The surface this binder covers lies on 7,8-dihydroneopterin aldolase from Planctomycetes bacterium Poly30. A short helix of the target runs through a loop into a strand, and a methionine and a neighbouring tryptophan sit among mostly charged side chains.

Here is the target: MIATLPAPSAGPLPMNDPQHVATGGSPLAGLDLVTIRNLRAWTLIGVHPHEREMRQELRIDVWLGTDTRGAAAGDDLEKAIDYSAVCKAFREHAGQAQHLLVETLAEDFARIALERFGARAVRVSVEKPDAVPGTDAVGVLIDRPR

And here is our starting minibinder, 74 residues long: SREEELRREIRELAREMAESGNESLQFLARIVRKVLRDPEKRKQNPSPEQKPGEGFTLSDLLEFVRRQIEKARQ

Folding the sequences together gives this model.
Amino acid sequence: MIATLPAPSAGPLPMNDPQHVATGGSPLAGLDLVTIRNLRAWTLIGVHPHEREMRQELRIDVWLGTDTRGAAAGDDLEKAIDYSAVCKAFREHAGQAQHLLVETLAEDFARIALERFGARAVRVSVEKPDAVPGTDAVGVLIDRPR
Amino acid sequence: SREEELRREIRELAREMAESGNESLQFLARIVRKVLRDPEKRKQNPSPEQKPGEGFTLSDLLEFVRRQIEKARQ
Repeated sequence: MIATLPAPSAGPLPMNDPQHVATGGSPLAGLDLVTIRNLRAWTLIGVHPHEREMRQELRIDVWLGTDTRGAAAGDDLEKAIDYSAVCKAFREHAGQAQHLLVETLAEDFARIALERFGARAVRVSVEKPDAVPGTDAVGVLIDRPR
Repeated sequence: SREEELRREIRELAREMAESGNESLQFLARIVRKVLRDPEKRKQNPSPEQKPGEGFTLSDLLEFVRRQIEKARQ
């Protein structure tokens, strides 16, 4: 008996599956990804006066582009991206930030990942789940090279 | 208990805010309800005047809510 799988298609990924992001032409193409999903952090964010009075909880997803083979070969923590430390750094930064735009905050997170944690490229999603009634969330998704 | 009394009063005020027809109060009500349901979120959501990590007590939250309602009247 032969189990055969069809060759992967170069076709587009399903539009309703945000976990399947296209990597062709992006700075993440060809990299392994260390992932952080649904990181929750509180920040002051938004231009409306009521948004300046109380912090909102953000929903953050991060894809850190790297090569995981070095860490895996020797089971070597020193060669792995420390995703727990990334989460801590993002929460600390969000707690201190007072930005108007989610775009600005997303740039900050990307910079932290690239400059402090050695990601070769990064994808960051920052969402405001409580901002707009009738939505699950609104926000921004960015890709940034080193 | 005092905690239960504070929770009940905050919950009632949040309901009034949600039903007010005021978008600012409706927004704040959504966040207040979230924070009231989960004590860990309350600890992680200091007011802008408080340092990160200090969190709201229930008394702080009640005073915040009362202040926002009064502010909206002006």

Every complex we look at is a computed model, and every binding outcome is a prediction drawn from such models, not a measurement. Each candidate is built on the incumbent, the best design so far, and compared with it.

## Candidate 1: the loop and helix 4

S47→I, P48→A, Q50→F and Q68→M, applied together, yield a much tighter predicted binder. In the binder's loop, A48 makes a backbone-to-backbone hydrogen bond with target E53, plausibly because alanine has the amide hydrogen that proline lacks. The backbones of binder N45 and F50 now bond to target R55, as position 47 already does. On helix 4, M68 rests against target E53 where glutamine offered a hydrogen bond. We cannot credit any one substitution, and all four go forward.

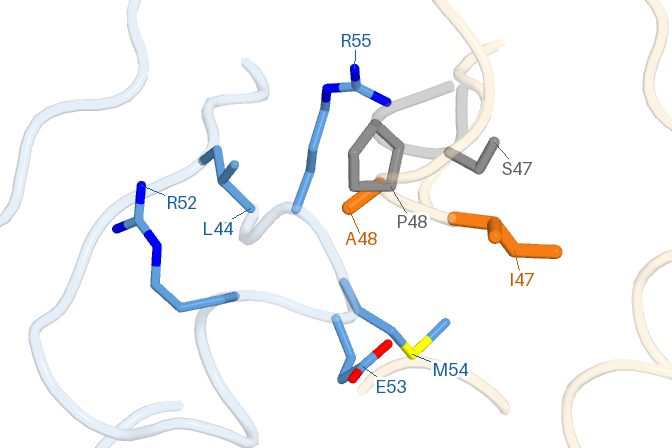
P48→A and S47→I beside target L44, E53 and R55, with old side chains gray, new ones orange and target residues blue. Throughout, dashed lines are the polar contacts of just the one model drawn; the description keeps to bonds found in a majority of the models.

## Candidate 2: position 48

With A48→V introduced, predicted affinity falls. Valine touches target L44, E53 and M54, but the backbone bond to E53 disappears. The branched side chain probably pushes the loop out of register, so alanine stays.

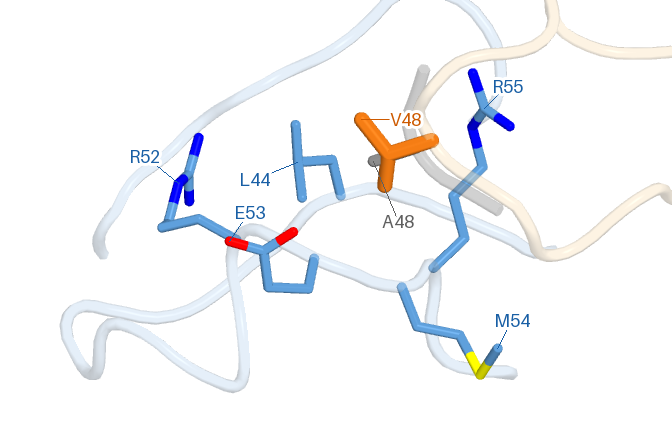
A48→V beside target L44, E53 and M54.

## Candidate 3: position 31

Next comes I31→S, and modelled binding worsens sharply. From helix 2, isoleucine spans target W42 and M54, whereas serine reaches only M54. It seems too small and polar to cover this hydrophobic patch.

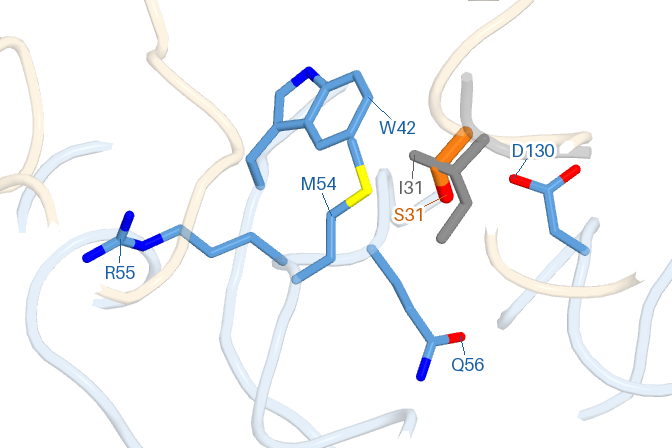
I31→S near target W42, M54 and Q56.

## Candidate 4: helix 2 and the loop

F27→A, I31→S, N45→F and A48→H yield a far looser predicted binder. The model cannot place it reliably, so we have no new contacts to read. I31→S is damaging alone, and we cannot tell what the others add.

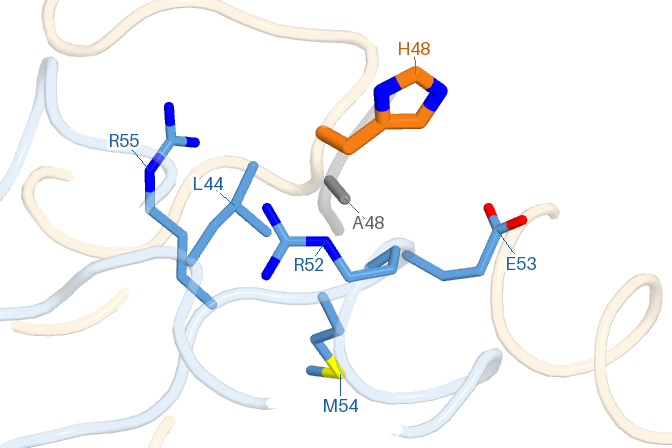
A48→H near target L44, E53 and M54.

## Candidate 5: position 44

With Q44→V in the binder's loop, computed affinity rises. Both side chains lie against target W42, but valine is wholly nonpolar, which may suit the indole ring better. Binder V35 also regains a contact with that ring, lost in the first candidate. This becomes the incumbent.

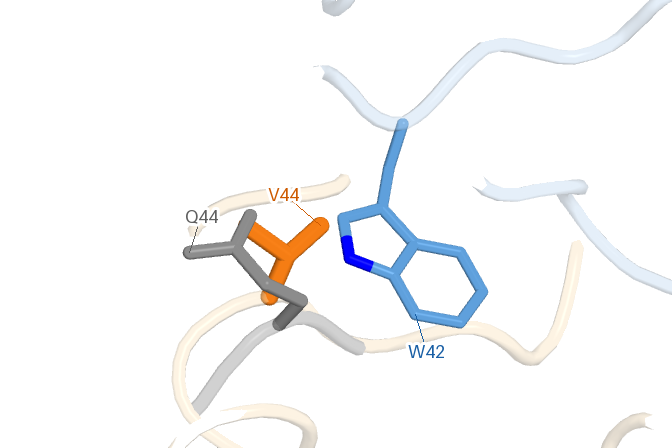
Q44→V beside target W42.

## Candidate 6: position 64

Now we turn to F64→Y, and predicted binding is much worse. On helix 4, phenylalanine lies against target E53 and M54. Tyrosine keeps M54 and bonds to the E53 backbone, but binder V32 loses target M54 and binder M68 loses target E53. Accommodating the hydroxyl apparently costs more in packing than the bond repays.

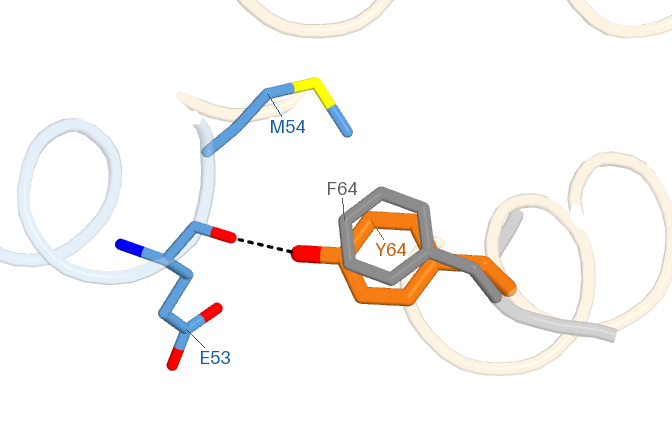
F64→Y beside target E53 and M54.

## Candidate 7: position 27

F27→R, applied to helix 2, yields a much looser binder in the model. The ring lies against target H50, E51 and Q56. Arginine keeps only H50 of these, while bonding to the backbone of target A131. A flexible, charged chain seems a poor replacement for a broad, flat face.

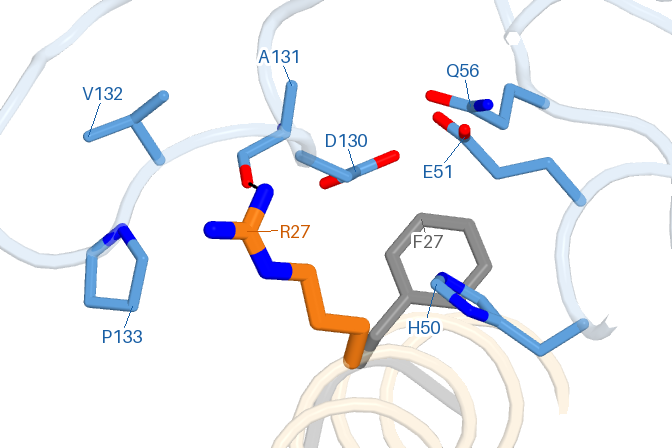
F27→R among target H50, E51, Q56 and A131.

## Candidate 8: position 52

With P52→L introduced, expected affinity falls steeply. This loop proline touches target R55 and G95, while leucine trades G95 for W42, and binder V35 loses that tryptophan. Proline's rigidity may be what holds the loop in shape.

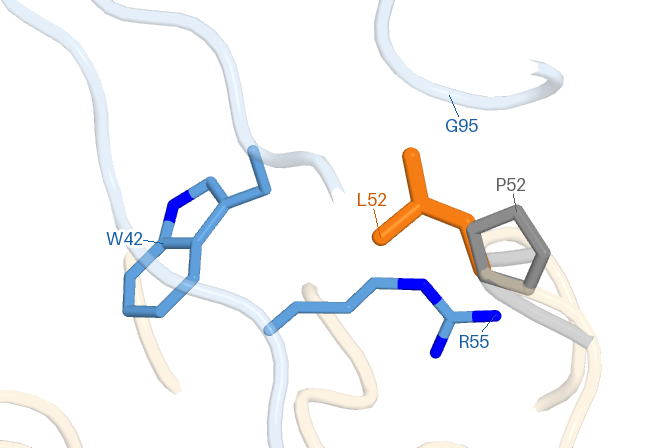
P52→L near target W42, R55 and G95.

## Candidate 9: helices 1 and 2 and the loop

Consider I10→L, L25→E, F27→E and A48→H together: modelled binding worsens greatly, and no dependable arrangement emerges. Binder I10 and L25 have no lasting target contacts in the incumbent, whereas F27 and A48 do. Disturbing the latter pair is a plausible cause, though the effects cannot be separated.

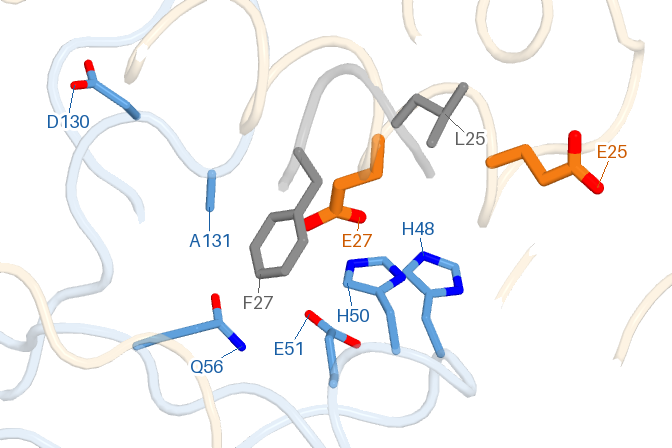
F27→E and L25→E near target H50, E51 and Q56.

## Candidate 10: position 71

K71→R yields a binder predicted to be about equal to the incumbent. Either residue forms a salt bridge from helix 4 to target E53, suggesting that both ways of presenting the charge will serve. We keep lysine.

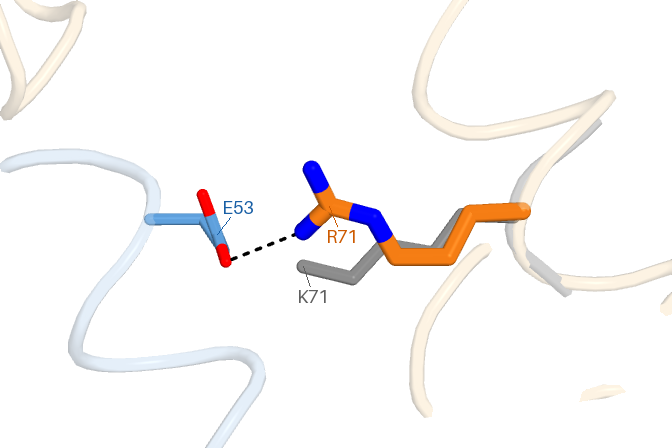
K71→R beside target E53.

## Candidate 11: two lysines and the loop

With K34→Q, K41→M, A48→I and F50→R introduced, predicted affinity drops far below the incumbent's. The binder's placement is uncertain, but we know what is removed: both lysines pair with target E57, and K34 also with target D130. Losing those charges may contribute, as may extra bulk at binder position 48.

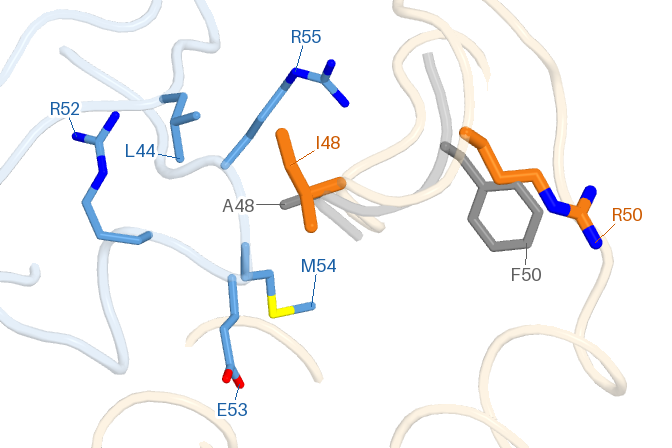
A48→I and F50→R near target L44, E53 and R55.

## Candidate 12: position 31

Here the substitution is I31→E, and computed binding worsens sharply. Glutamate still touches target M54 and Q56 but, like serine, misses W42. Binder R30 also lets go of target D130 and P133. A carboxylate is probably unwelcome on this nonpolar patch.

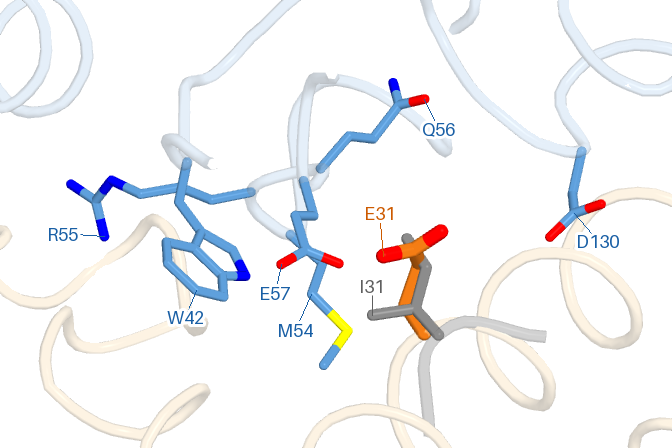
I31→E near target W42, M54, Q56 and D130.

## Candidate 13: position 46

P46→K, applied to the loop, yields a far looser predicted binder. Proline sits against target M54 and shares a backbone hydrogen bond with target R55. Lysine loses both and touches target W42. The proline ring likely sets the backbone geometry that this bond needs.

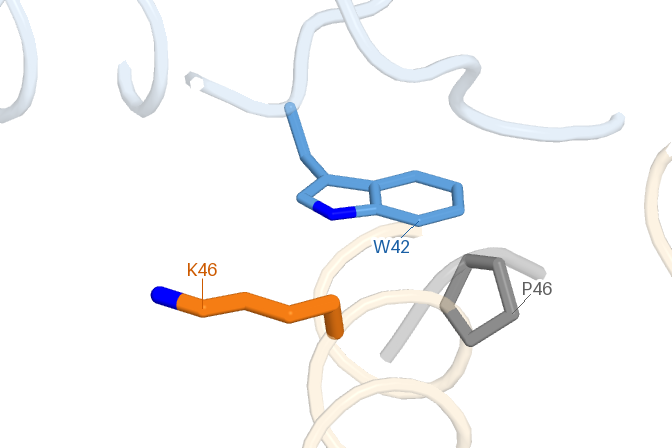
P46→K beside target W42, with the old binder laid onto the new pose.

## Candidate 14: position 34

With K34→E on helix 2, modelled affinity falls steeply. Salt bridges to target E57 and D130 give way to an acid facing two acids, and this position's contact with target W42 goes too. Repulsion is the natural explanation, apparently outweighing any relief from removing a positive charge near target R40.

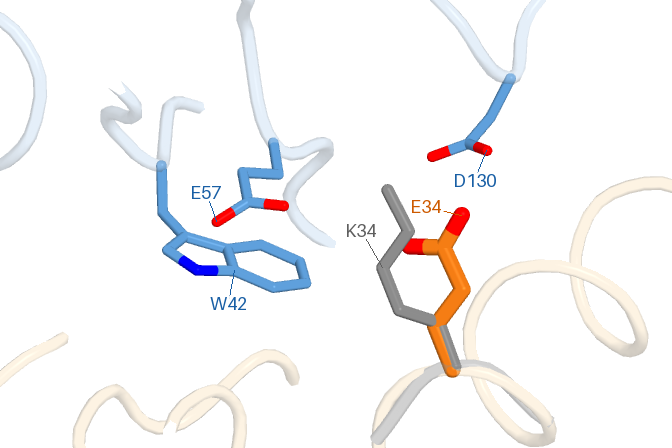
K34→E near target W42, E57 and D130.

## Candidate 15: position 27

We come to F27→L, and predicted binding worsens. Leucine keeps target H50 and E51 and exchanges Q56 for D130. The penalty is milder than arginine's, suggesting that hydrophobic bulk does part of the job and the aromatic ring does it better.

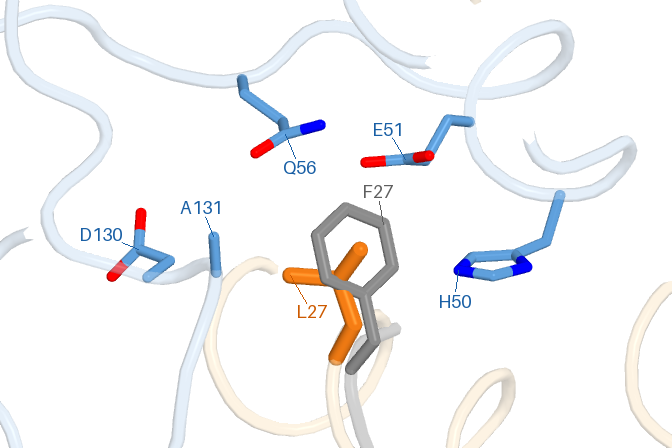
F27→L among target H50, E51, Q56 and D130.

## Candidate 16: position 7

R7→E, applied to helix 1, yields a tighter binder by prediction. Neither residue makes steady contact with the target, so the contacts do not explain the gain. The substitution is carried into a new incumbent.

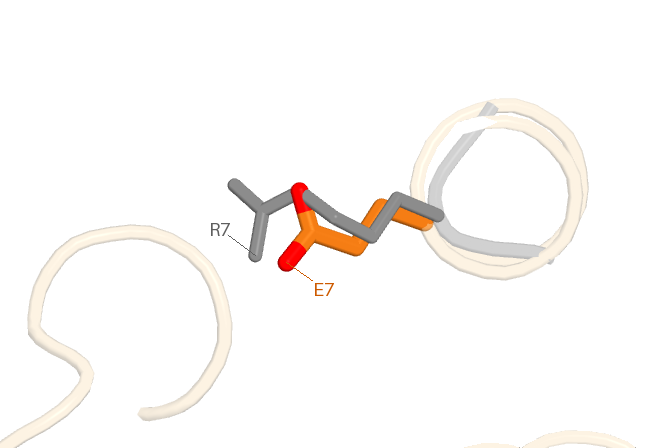
R7→E, with no target residue close enough to be drawn.

## Candidate 17: position 31

With I31→R introduced, expected affinity falls a long way. Arginine touches target M54 and D130 but leaves W42, and binder K34, V35 and P46 lose that tryptophan as well. Small polar, acidic and basic replacements all give up this contact, which points to a need for nonpolar bulk.

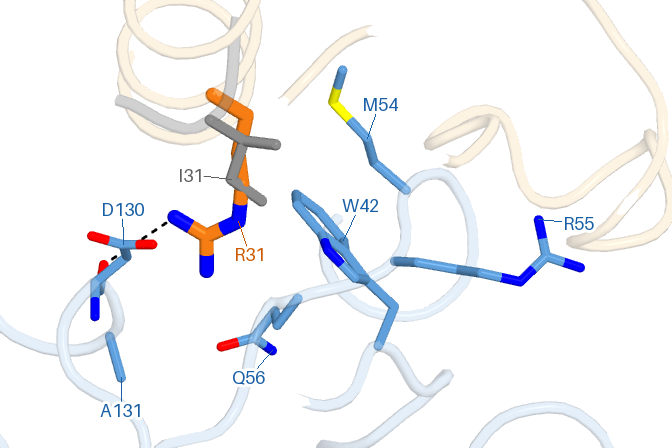
I31→R near target W42, M54 and D130.

## Candidate 18: position 46

Take P46→E: computed binding is far worse. Proline touches target W42 and M54 and bonds through its backbone to R55, while with glutamate the model finds no trustworthy placement. Since both charges fare badly here, losing proline's shape is the likelier cause.

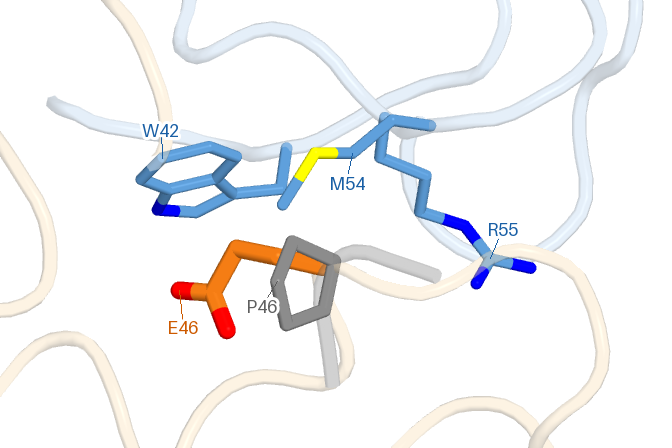
P46→E near target W42, M54 and R55.

## What this target wants

The best design overall is candidate 16, predicted to bind far better than the start, with a confidently modelled interface. It carries R7→E, Q44→V, S47→I, P48→A, Q50→F and Q68→M.

Here is its sequence: SREEELEREIRELAREMAESGNESLQFLARIVRKVLRDPEKRKVNPIAEFKPGEGFTLSDLLEFVRRMIEKARQ

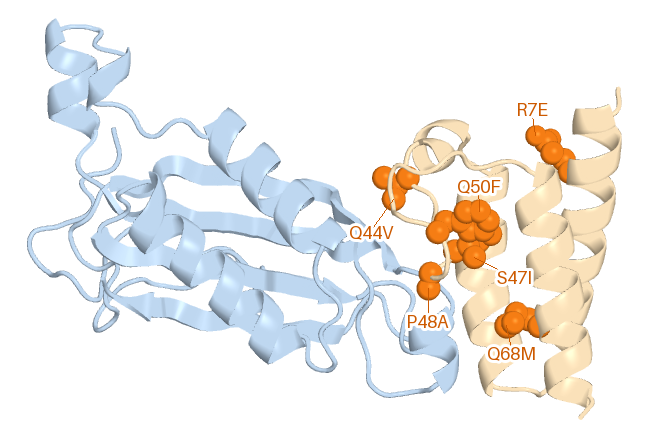
The final complex, with the target pale blue, the binder pale orange and side chains that differ from the start as orange spheres.

The predictions favor nonpolar cover over target W42 and M54. Binder I31 spans the two, V35 and V44 meet the tryptophan, and L28, V32 and F64 meet the methionine. Beside them, an aromatic ring at binder position 27 is preferred against target H50, E51 and Q56.

They also favor a loop whose backbone bonds to target E53 and R55, with proline at binder positions 46 and 52 and a small alanine at 48. Positive charges face the target's acids: binder K34 meets E57 and D130, binder K41 meets E57, and lysine or arginine at binder position 71 meets E53.

What they disfavor is a polar or charged residue at binder position 31, arginine or leucine at 27, an acid at 34, valine at 48, a hydroxyl on the ring at 64, and replacing either of those prolines. In these models, a new contact seldom makes up for the packing or backbone bond it displaces.